# Editing an antibody Fv against an ATP-cone domain-containing protein

Target, an ATP-cone domain-containing protein: MPGRAAAERIRKAIALVNEVADGAGDEEITPTEIAEAIRDCLELKEIEQGSNVRKYLGEALDAVSDGMPADFVAMTLYAALGALGESRPEL

Starting Fv, with heavy (H:) and light (L:) chains each numbered sequentially: VH: EVQLVESGGGLVQPGGSLRLSCVASGFIFSDTNMNWVRQAPGKGLEWLSYIKAYDGSTYYADSVKGRFTISRDNAKNSMYLQMNSLRAEDTAVYYCVRFMTVDWNDPSKKPSSSWGQGTLVTVSS VL: DIVMTQSPLSLPVTPGEPASISCRSSQSLLKYGHNLLDWYLQKPGQSPQLLIYLASNRASGVPDRFSGSGSGTDFTLKISRVEAEDVGVYYCMQSLDLPTFGQGTRLEIK

In silico complex, binder last:
């Protein structure tokens, strides 16, 4: 059970970012909404303080706040997913 | 239109203190990491500090760590730099800065950066 | 701290001729397929303005005569035909870690 909820929330955040990168519904998905989705991941107690997962989620949130391109933000979230030991989506 | 307006510069004695302010408009300030950069007369650009939007974490260049404190007030769209124990080498124009930002909502817009006009701090006896 | 080294530090150019400015970093700036290297121009009496972001992309309002290239540790800003309005100091900046600037390259009309 631990780690599955975190992986699901991270994948949800990735899906939102990829919709922006693909141009589908981009007028309705804001940087604020992406940041909220990432913060929702950080609220999970199963993500340990000081863990690499938390580090990469913080980097993703920072990338959003620095105005980085959507594909860069997606890659930081894939790094967070990798830190959980989860398989990455196919290229 | 994005605007950043610094204020609070002036003449101060060595060992003194000064507080700079930056008022922002034209973007969602509370979602944006913000920076201070300075430029001494006739010299290059030196990054000093930034403050994160999401948790308020602060980071400093070694040259000012322990003497300068960055803070923000999202309700006022404002950022501050408290400068203590000022030295002659702190004499500079101080800029508040939003570095490059890609517009996710309009991919036809190329990104830009935003710098204030700067505020001069002179540290002299 | 990532050290950014520019050359030349002074660049006199005849109008209409090309110009090239080098920037080298003490470590690779490549992350997630992007080089975290930006170029700024500070015209006399003005605040800096973004020219090139992520090594090779022109910022808003920047003419086609400006181009950026390079990857990893070696980056170049080129101006195909220098105009009088291009006078100023050019800085590279990395944002992979805590930001640092190059020393600046002063472009002047000779």
């Amino acid at each position: 059970m631990p780690g599955r909820a975190a992986a699901e929330r991270i994948r949800k955040a990735i899906a939102l970012v990829n919709e922006v990168a693909d141009g589908a519904g981009d007028e309705e998905i804001t940087p604020t909404e992406i940041a909220e989705a990432i913060r929702d991941c950080l609220e999970l107690k199963e993500i340990e303080q000081g863990s690499n997962v938390r580090k990469y989620l913080g980097e993703a949130l920072d990338a959003v706040s620095d105005g980085m391109p959507a594909d860069f933000v997606a890659m930081t979230l894939y790094a967070a997913l990798g830190a959980l030991g989860e398989s990455r989506p196919e290229l | 239109e994005v605007q950043l307006v610094e204020s609070g510069g002036g003449l101060v004695q060595p060992g003194g203190s000064l507080r700079l302010s930056c008022v922002a408009s034209g973007f969602i300030f509370s979602d944006t990491n913000m920076n201070w950069v300075r430029q001494a007369p006739g010299k290059g650009l030196e990054w000093l500090s930034y403050i994160k939007a999401y948790d308020g974490s602060t980071y400093y260049a070694d040259s000012v760590k322990g003497r300068f404190t960055i803070s923000r007030d999202n309700a006022k769209n404002s950022m501050y730099l408290q400068m203590n124990s000022l030295r002659a080498e702190d004499t500079a124009v101080y800029y508040c800065v939003r570095f490059m930002t890609v517009d996710w909502n309009d991919p036809s817009k190329k990104p830009s950066s935003s710098w204030g006009q700067g505020t001069l701090v002179t540290v002299s006896s | 701290d990532i050290v950014m080294t520019q050359s030349p530090l002074s660049l006199p150019v005849t109008p209409g001729e090309p110009a090239s400015i080098s920037c080298r970093s003490s470590q690779s700036l490549l992350k997630y397929g992007h080089n975290l290297l930006d170029w700024y121009l500070q015209k006399p009496g003005q605040s800096p303005q973004l020219l090139i972001y992520l090594a090779s992309n022109r910022a808003s309002g920047v003419p086609d005569r400006f181009s950026g290239s390079g990857s990893g540790t070696d980056f170049t800003l080129k101006i195909s035909r220098v105009e009088a309005e291009d006078v100023g100091v050019y800085y590279c900046m990395q944002s992979l870690d805590l930001p640092t600037f190059g020393q600046g390259t002063r472009l002047e009309i000779k």

All structures and binding outcomes here come from computed models of the complex, not from measurements.

## Step 1

H:Y54F+L:Y32P is predicted to bind worse than the start, which remains the working design. H:F54 still lies against the target's R39 and L61 (target residues carry no prefix) and adds L42. Proline, however, gives up the packing of L:Y32 on F72, M75 and T76, probably the larger cost. The backbone hydrogen bond from H:V102 to G67 also goes.

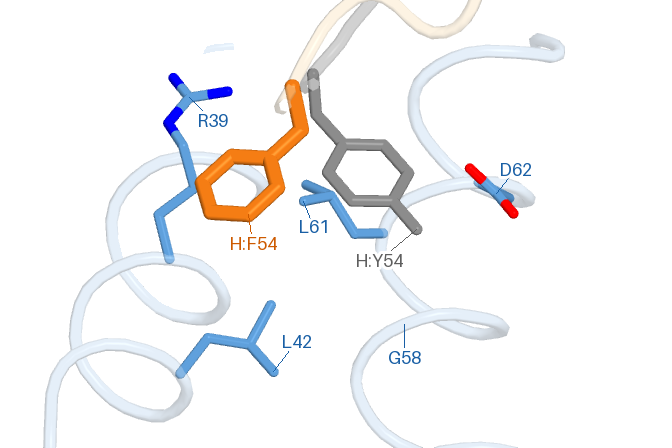
H:Y54F near R39, L42 and L61, with the old side chain gray, the new one orange and target residues blue. Each close-up shows one of several predicted models, with close polar atoms joined by dashes; the text goes by what most predictions agree on, which may be fewer bonds.

## Step 2

H:I28F+H:D31E+L:K31L+L:H34Q is also predicted to bind worse. H:E31 trades its T32 contacts for a salt bridge to R39, while H:F28 stays peripheral. The light chain loses its salt bridge to E59 and its hydrogen bond to D71, and a new bond from L:Y32 to E59 apparently cannot compensate.

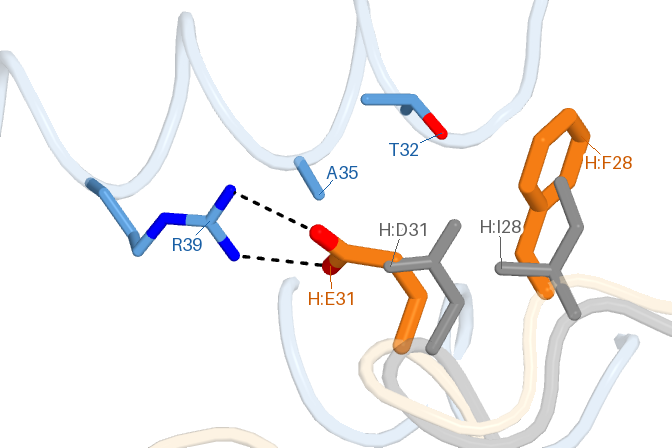
H:D31E and H:I28F beside target T32, A35 and R39.

## Step 3

With H:D31K+H:T32R+H:Y50E+H:Y54I, predicted binding is far worse. H:K31 sits near R39 and H:E50 near D66, so repulsion between like charges is a likely cause. Although H:R32 bonds to the S65 backbone, the pose shifts, H:N33 loses its packing on S65 and D66, and H:I54 keeps only L61.

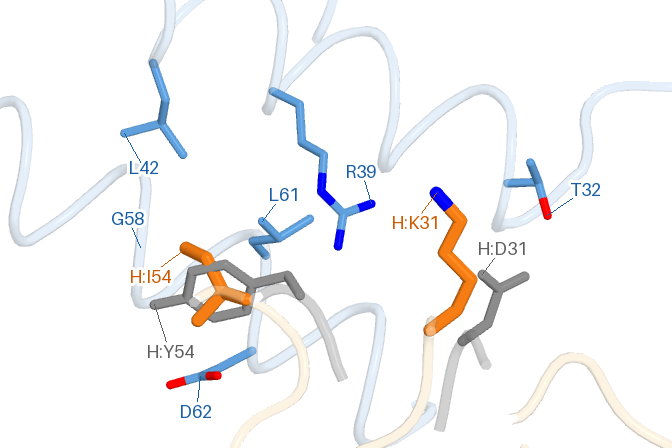
H:Y54I and H:D31K with target T32, R39 and L61.

## Step 4

H:I28F+H:T32E+H:N33F+H:W104Y is predicted to bind far worse. No reliable pose emerges, so only the old contacts offer clues. H:W104 fills a largely hydrophobic pocket formed by V20, P31, I34, V64, A70 and V73, and H:N33 hydrogen-bonds to S65 and D66. Tyrosine may underfill the pocket, and phenylalanine lacks asparagine's polar amide.

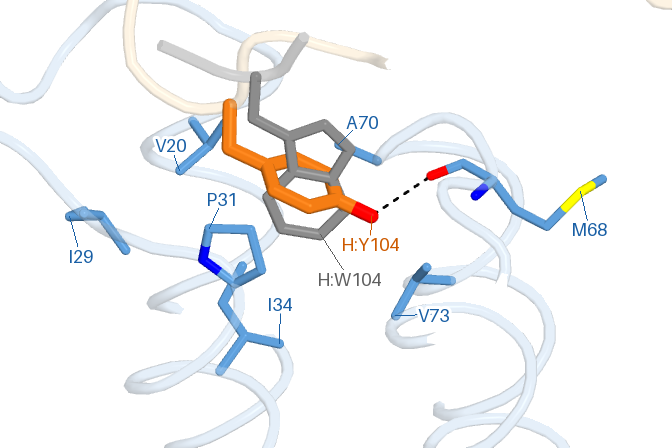
H:W104Y among target V20, P31, I34 and A70.

## Step 5

The prediction for H:D31S+H:N33Y+H:W104S+L:Y32W is likewise far worse binding, with the complex too uncertain to read. Serine offers almost none of tryptophan's surface to the pocket, and a ring at H:33 may crowd S65 and D66, but neither effect is isolated.

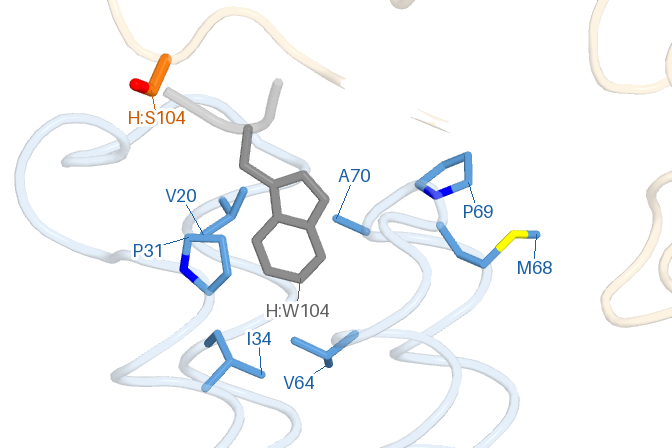
H:W104S laid onto the earlier pose, with target V20, I34 and V64.

## Step 6

H:D31L+H:D103G+L:Y32F+L:H34Y is predicted to bind about as well as the working design and is not kept. L:F32 preserves the packing on F72, M75 and T76, suggesting that the ring matters more than the hydroxyl. L:Y34 keeps the D71 hydrogen bond and reaches P69, whereas H:L31 loses its bond to T32. H:103 makes no lasting contact either way. Small gains and losses may cancel.

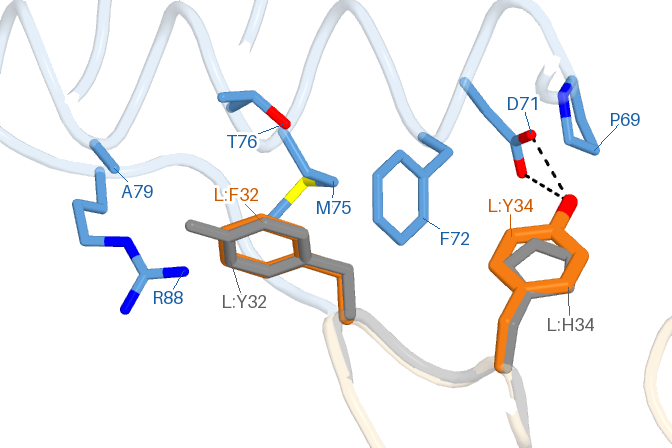
L:Y32F and L:H34Y with target P69, D71, F72 and M75.

## Step 7

H:D31Y+H:T32H+L:K31W+L:Y32L is predicted to bind worse. H:Y31 adds P31, and L:W31 spreads over Y56, E59, F72 and T76, but the E59 salt bridge disappears. L:L32 leaves F72 and M75, and L:H34 loses its D71 bond. Extra bulk seems a poor substitute for these specific contacts.

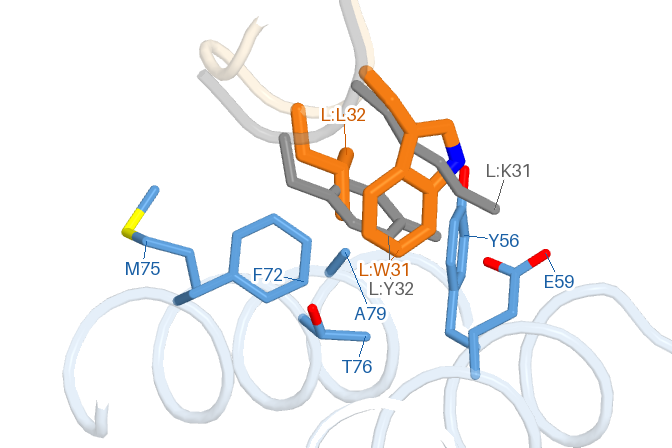
L:Y32L and L:K31W near target Y56, E59 and F72, with the old binder laid onto the new pose.

## Step 8

H:M100Q+L:P99R is predicted to bind better and becomes the working design. L:P99 has no stable target contact, whereas arginine reaches from CDR-L3 to form a salt bridge with D66. At H:100, packing moves from M68 to G67. The new charge pair is the likelier source of the gain, though the edits arrive together.

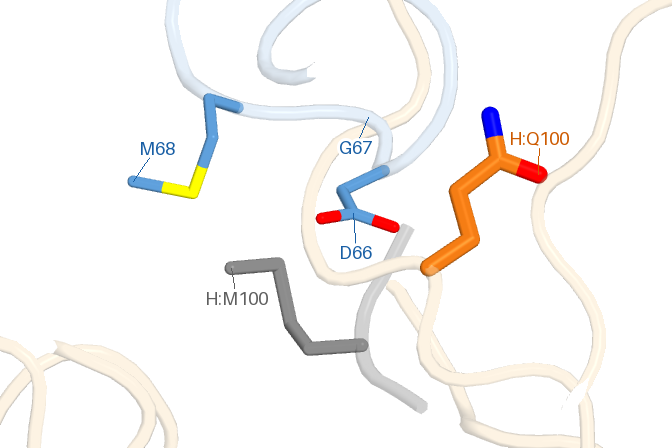
H:M100Q beside target D66, G67 and M68.

## Step 9

For H:T32Y+H:N33E, predicted binding is far worse. H:Y32 only grazes S65, as threonine does. H:E33 replaces a hydrogen-bond partner of D66 with a nearby negative charge, and the bonds to S65 from both H:33 and H:31 are lost. Repulsion plausibly dislodges this stretch of CDR-H1.

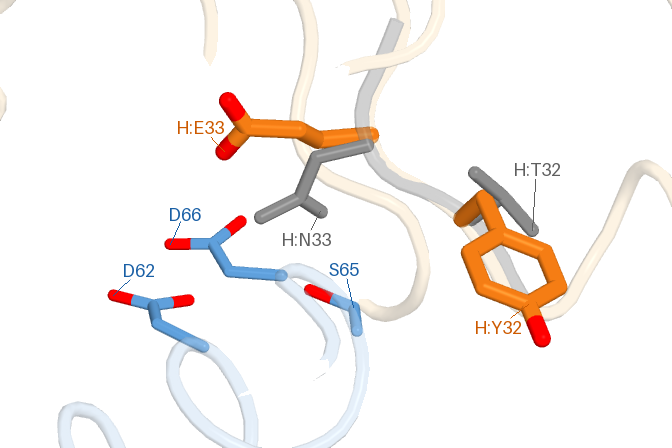
H:N33E and H:T32Y facing target D62, S65 and D66.

## Step 10

H:T32I+H:Y54F+L:L54F+L:R99S is predicted to bind worse. Both phenylalanines find new packing, H:F54 on A35 and S65 and L:F54 on M68. Serine, though, cannot keep the D66 salt bridge. That loss may outweigh the packing and a new hydrogen bond from H:Y50 to D66.

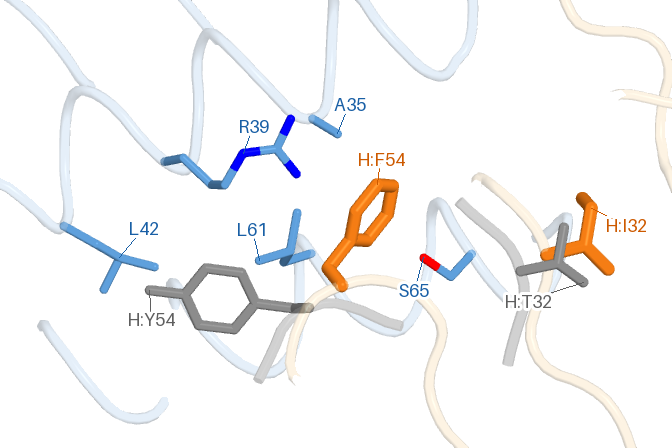
H:Y54F and H:T32I with target A35, R39, L61 and S65.

## Step 11

Worse binding is also predicted for H:D31E+H:Y54F+H:T101I+L:R99Q. H:E31 retains aspartate's contacts, but H:F54 touches only L61 and H:I101 loses threonine's bond to the G67 backbone. The D66 salt bridge again gives way to a bond from H:Y50, which supports a role for the arginine without proving it.

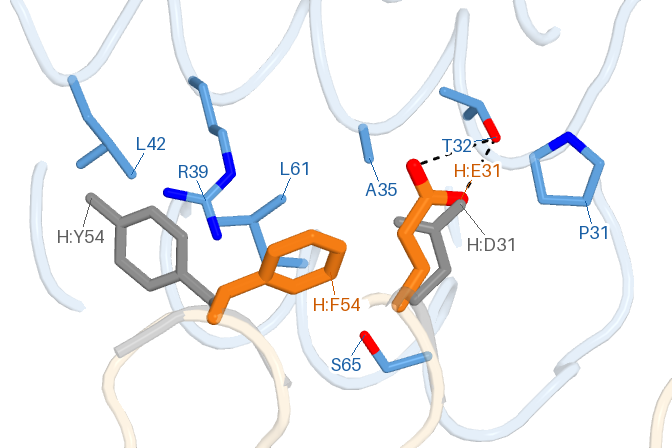
H:Y54F and H:D31E with target T32, R39 and L61.

## Step 12

L:Y32N+L:L36R is predicted to bind far worse, and the Fv cannot be placed with confidence. Both original side chains rest against F72. A small amide and a charged arginine are presumably poor partners for that hydrophobic ring.

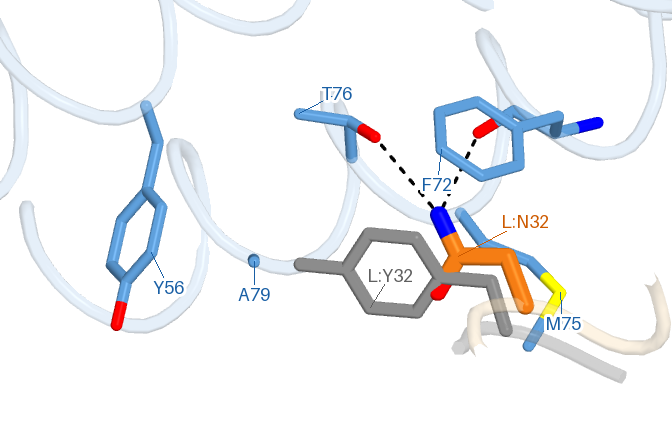
L:Y32N near target F72, M75 and T76.

## Step 13

H:D31E+H:T32S+H:K109G+L:H34Y is predicted to bind better, and all four edits enter the working design. The contacts do not explain why. H:E31 keeps the bonds to T32 and S65, H:S32 remains marginal, and H:109 has no persistent contact. L:Y34 meets P69, D71 and F72, as histidine already does by this stage, while H:N33 loses its packing on D66.

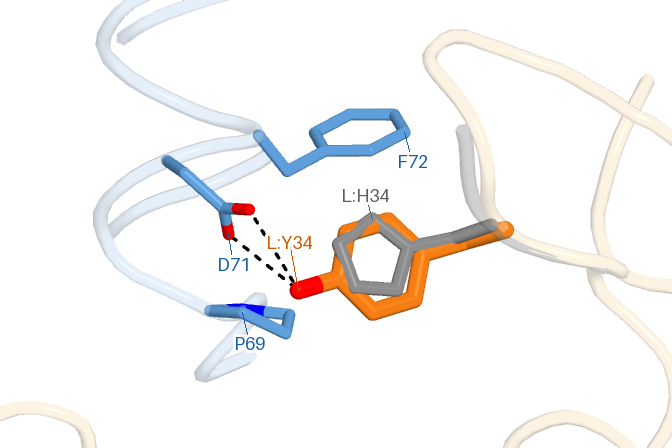
L:H34Y against target P69, D71 and F72.

## Step 14

With L:Y32I+L:Y34F, the Fv is predicted to bind far worse. Isoleucine keeps M75 and T76 but loses F72, and phenylalanine has no hydroxyl to offer D71. Farther away, the H:K52 salt bridge to D62 and the H:T101 backbone bond to D66 vanish, so the two tyrosines may help seat the whole Fv.

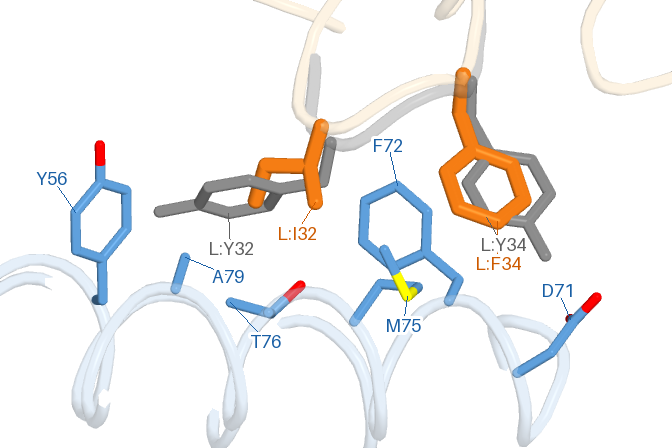
L:Y32I and L:Y34F near target D71, F72 and M75, with the old binder laid onto the new pose.

## Step 15

H:Y54T+H:T101R is predicted to bind worse. H:R101 keeps the backbone bond to D66 and adds M68. Threonine at H:54 reaches only L61, where tyrosine also spans A35 and R39, and L:L36 slips off F72. The lost packing is the likeliest explanation.

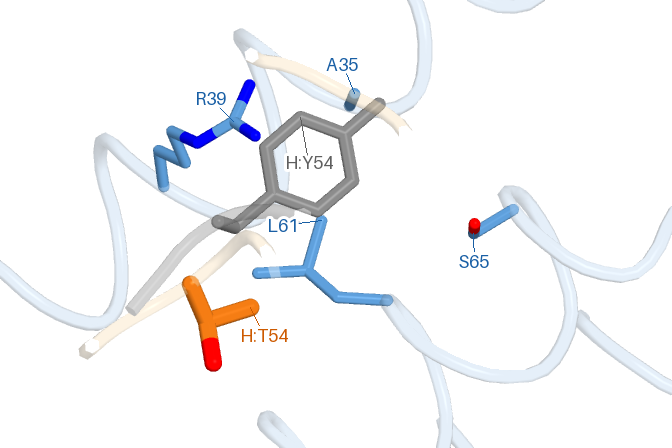
H:Y54T with target A35, R39 and L61.

## Step 16

Far worse binding is predicted for H:Y50F+L:K31Y+L:Y32K+L:Y34F, which yields no trustworthy pose. H:Y50 only brushes D62, so suspicion falls on CDR-L1. The edits there remove the charge paired with E59, the ring lying on F72, M75 and T76, and the hydroxyl bonded to D71.

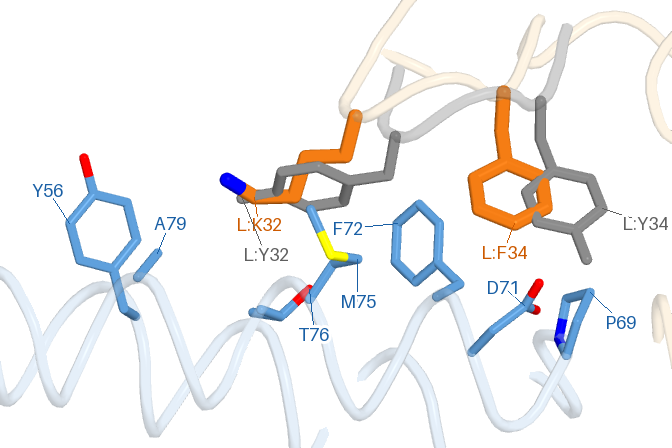
L:Y32K and L:Y34F with target D71, F72, M75 and T76.

## Step 17

H:E31A+H:Y50W+H:Y54L+H:F99Y is predicted to bind worse. H:W50 gains packing on D62, H:L54 exchanges A35 for L42, and H:Y99 stays at the fringe. Alanine gives up T32, while H:N33 loses its D66 bond and H:W104 its contact with P31. These losses probably dominate.

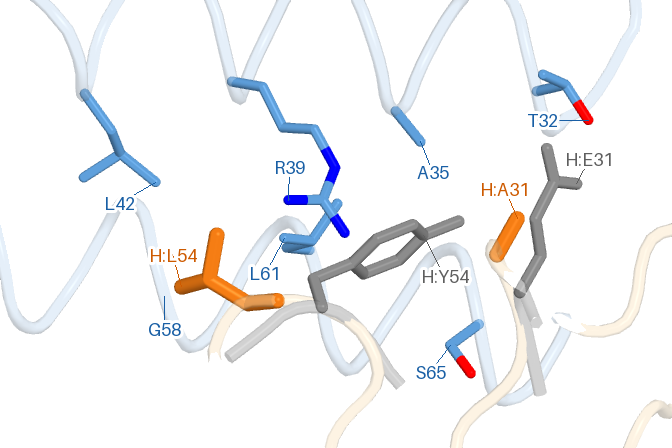
H:Y54L and H:E31A with target T32, R39, L42 and L61.

## Step 18

L:L36Y+L:L54D is predicted to bind far worse, leaving the binding mode unresolved. The two leucines contact F72 and P69, respectively. Tyrosine may be too large for the first site, and aspartate would bring a charge against nonpolar proline at the second.

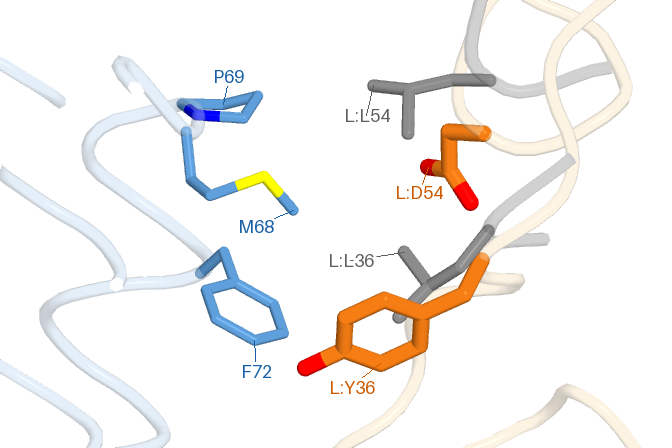
L:L36Y and L:L54D beside target M68, P69 and F72.

## The final design and what the target wants

The best design is that of step 13, carrying H:D31E+H:T32S+H:M100Q+H:K109G+L:H34Y+L:P99R. It is predicted to bind far better than the start, with moderate confidence in the modelled interface.

Final sequence: VH: EVQLVESGGGLVQPGGSLRLSCVASGFIFSESNMNWVRQAPGKGLEWLSYIKAYDGSTYYADSVKGRFTISRDNAKNSMYLQMNSLRAEDTAVYYCVRFQTVDWNDPSGKPSSSWGQGTLVTVSS VL: DIVMTQSPLSLPVTPGEPASISCRSSQSLLKYGYNLLDWYLQKPGQSPQLLIYLASNRASGVPDRFSGSGSGTDFTLKISRVEAEDVGVYYCMQSLDLRTFGQGTRLEIK

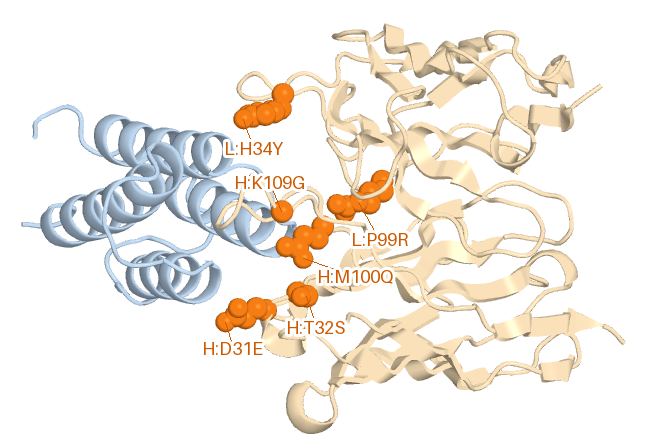
The final complex, with the target pale blue, the binder pale orange and changed side chains as orange spheres.

The predictions favor a binder that grips the target's S65 to P69 segment and covers the hydrophobic surfaces on either side. H:T101 and H:V102 pair backbone to backbone with D66 and G67, while H:W104 fills the neighboring pocket. Around F72, the preferred set is tyrosine or perhaps phenylalanine at L:32, a ring able to hydrogen-bond with D71 at L:34, and leucines at L:36 and L:54. Tyrosine at H:54 covers R39 and L61.

The target's acidic residues are best met by positive or neutral polar partners: L:K31 for E59, H:K52 for D62, L:R99 for D66, and the small amide of H:N33 for both aspartates. H:31 is more tolerant, with aspartate or glutamate able to bond to T32.

The models argue against acids near D66, a positive charge near R39, shrinking H:W104, and charged or small polar replacements for L:Y32 and the two leucines. Since every step combines edits, these preferences remain inferences about the individual positions.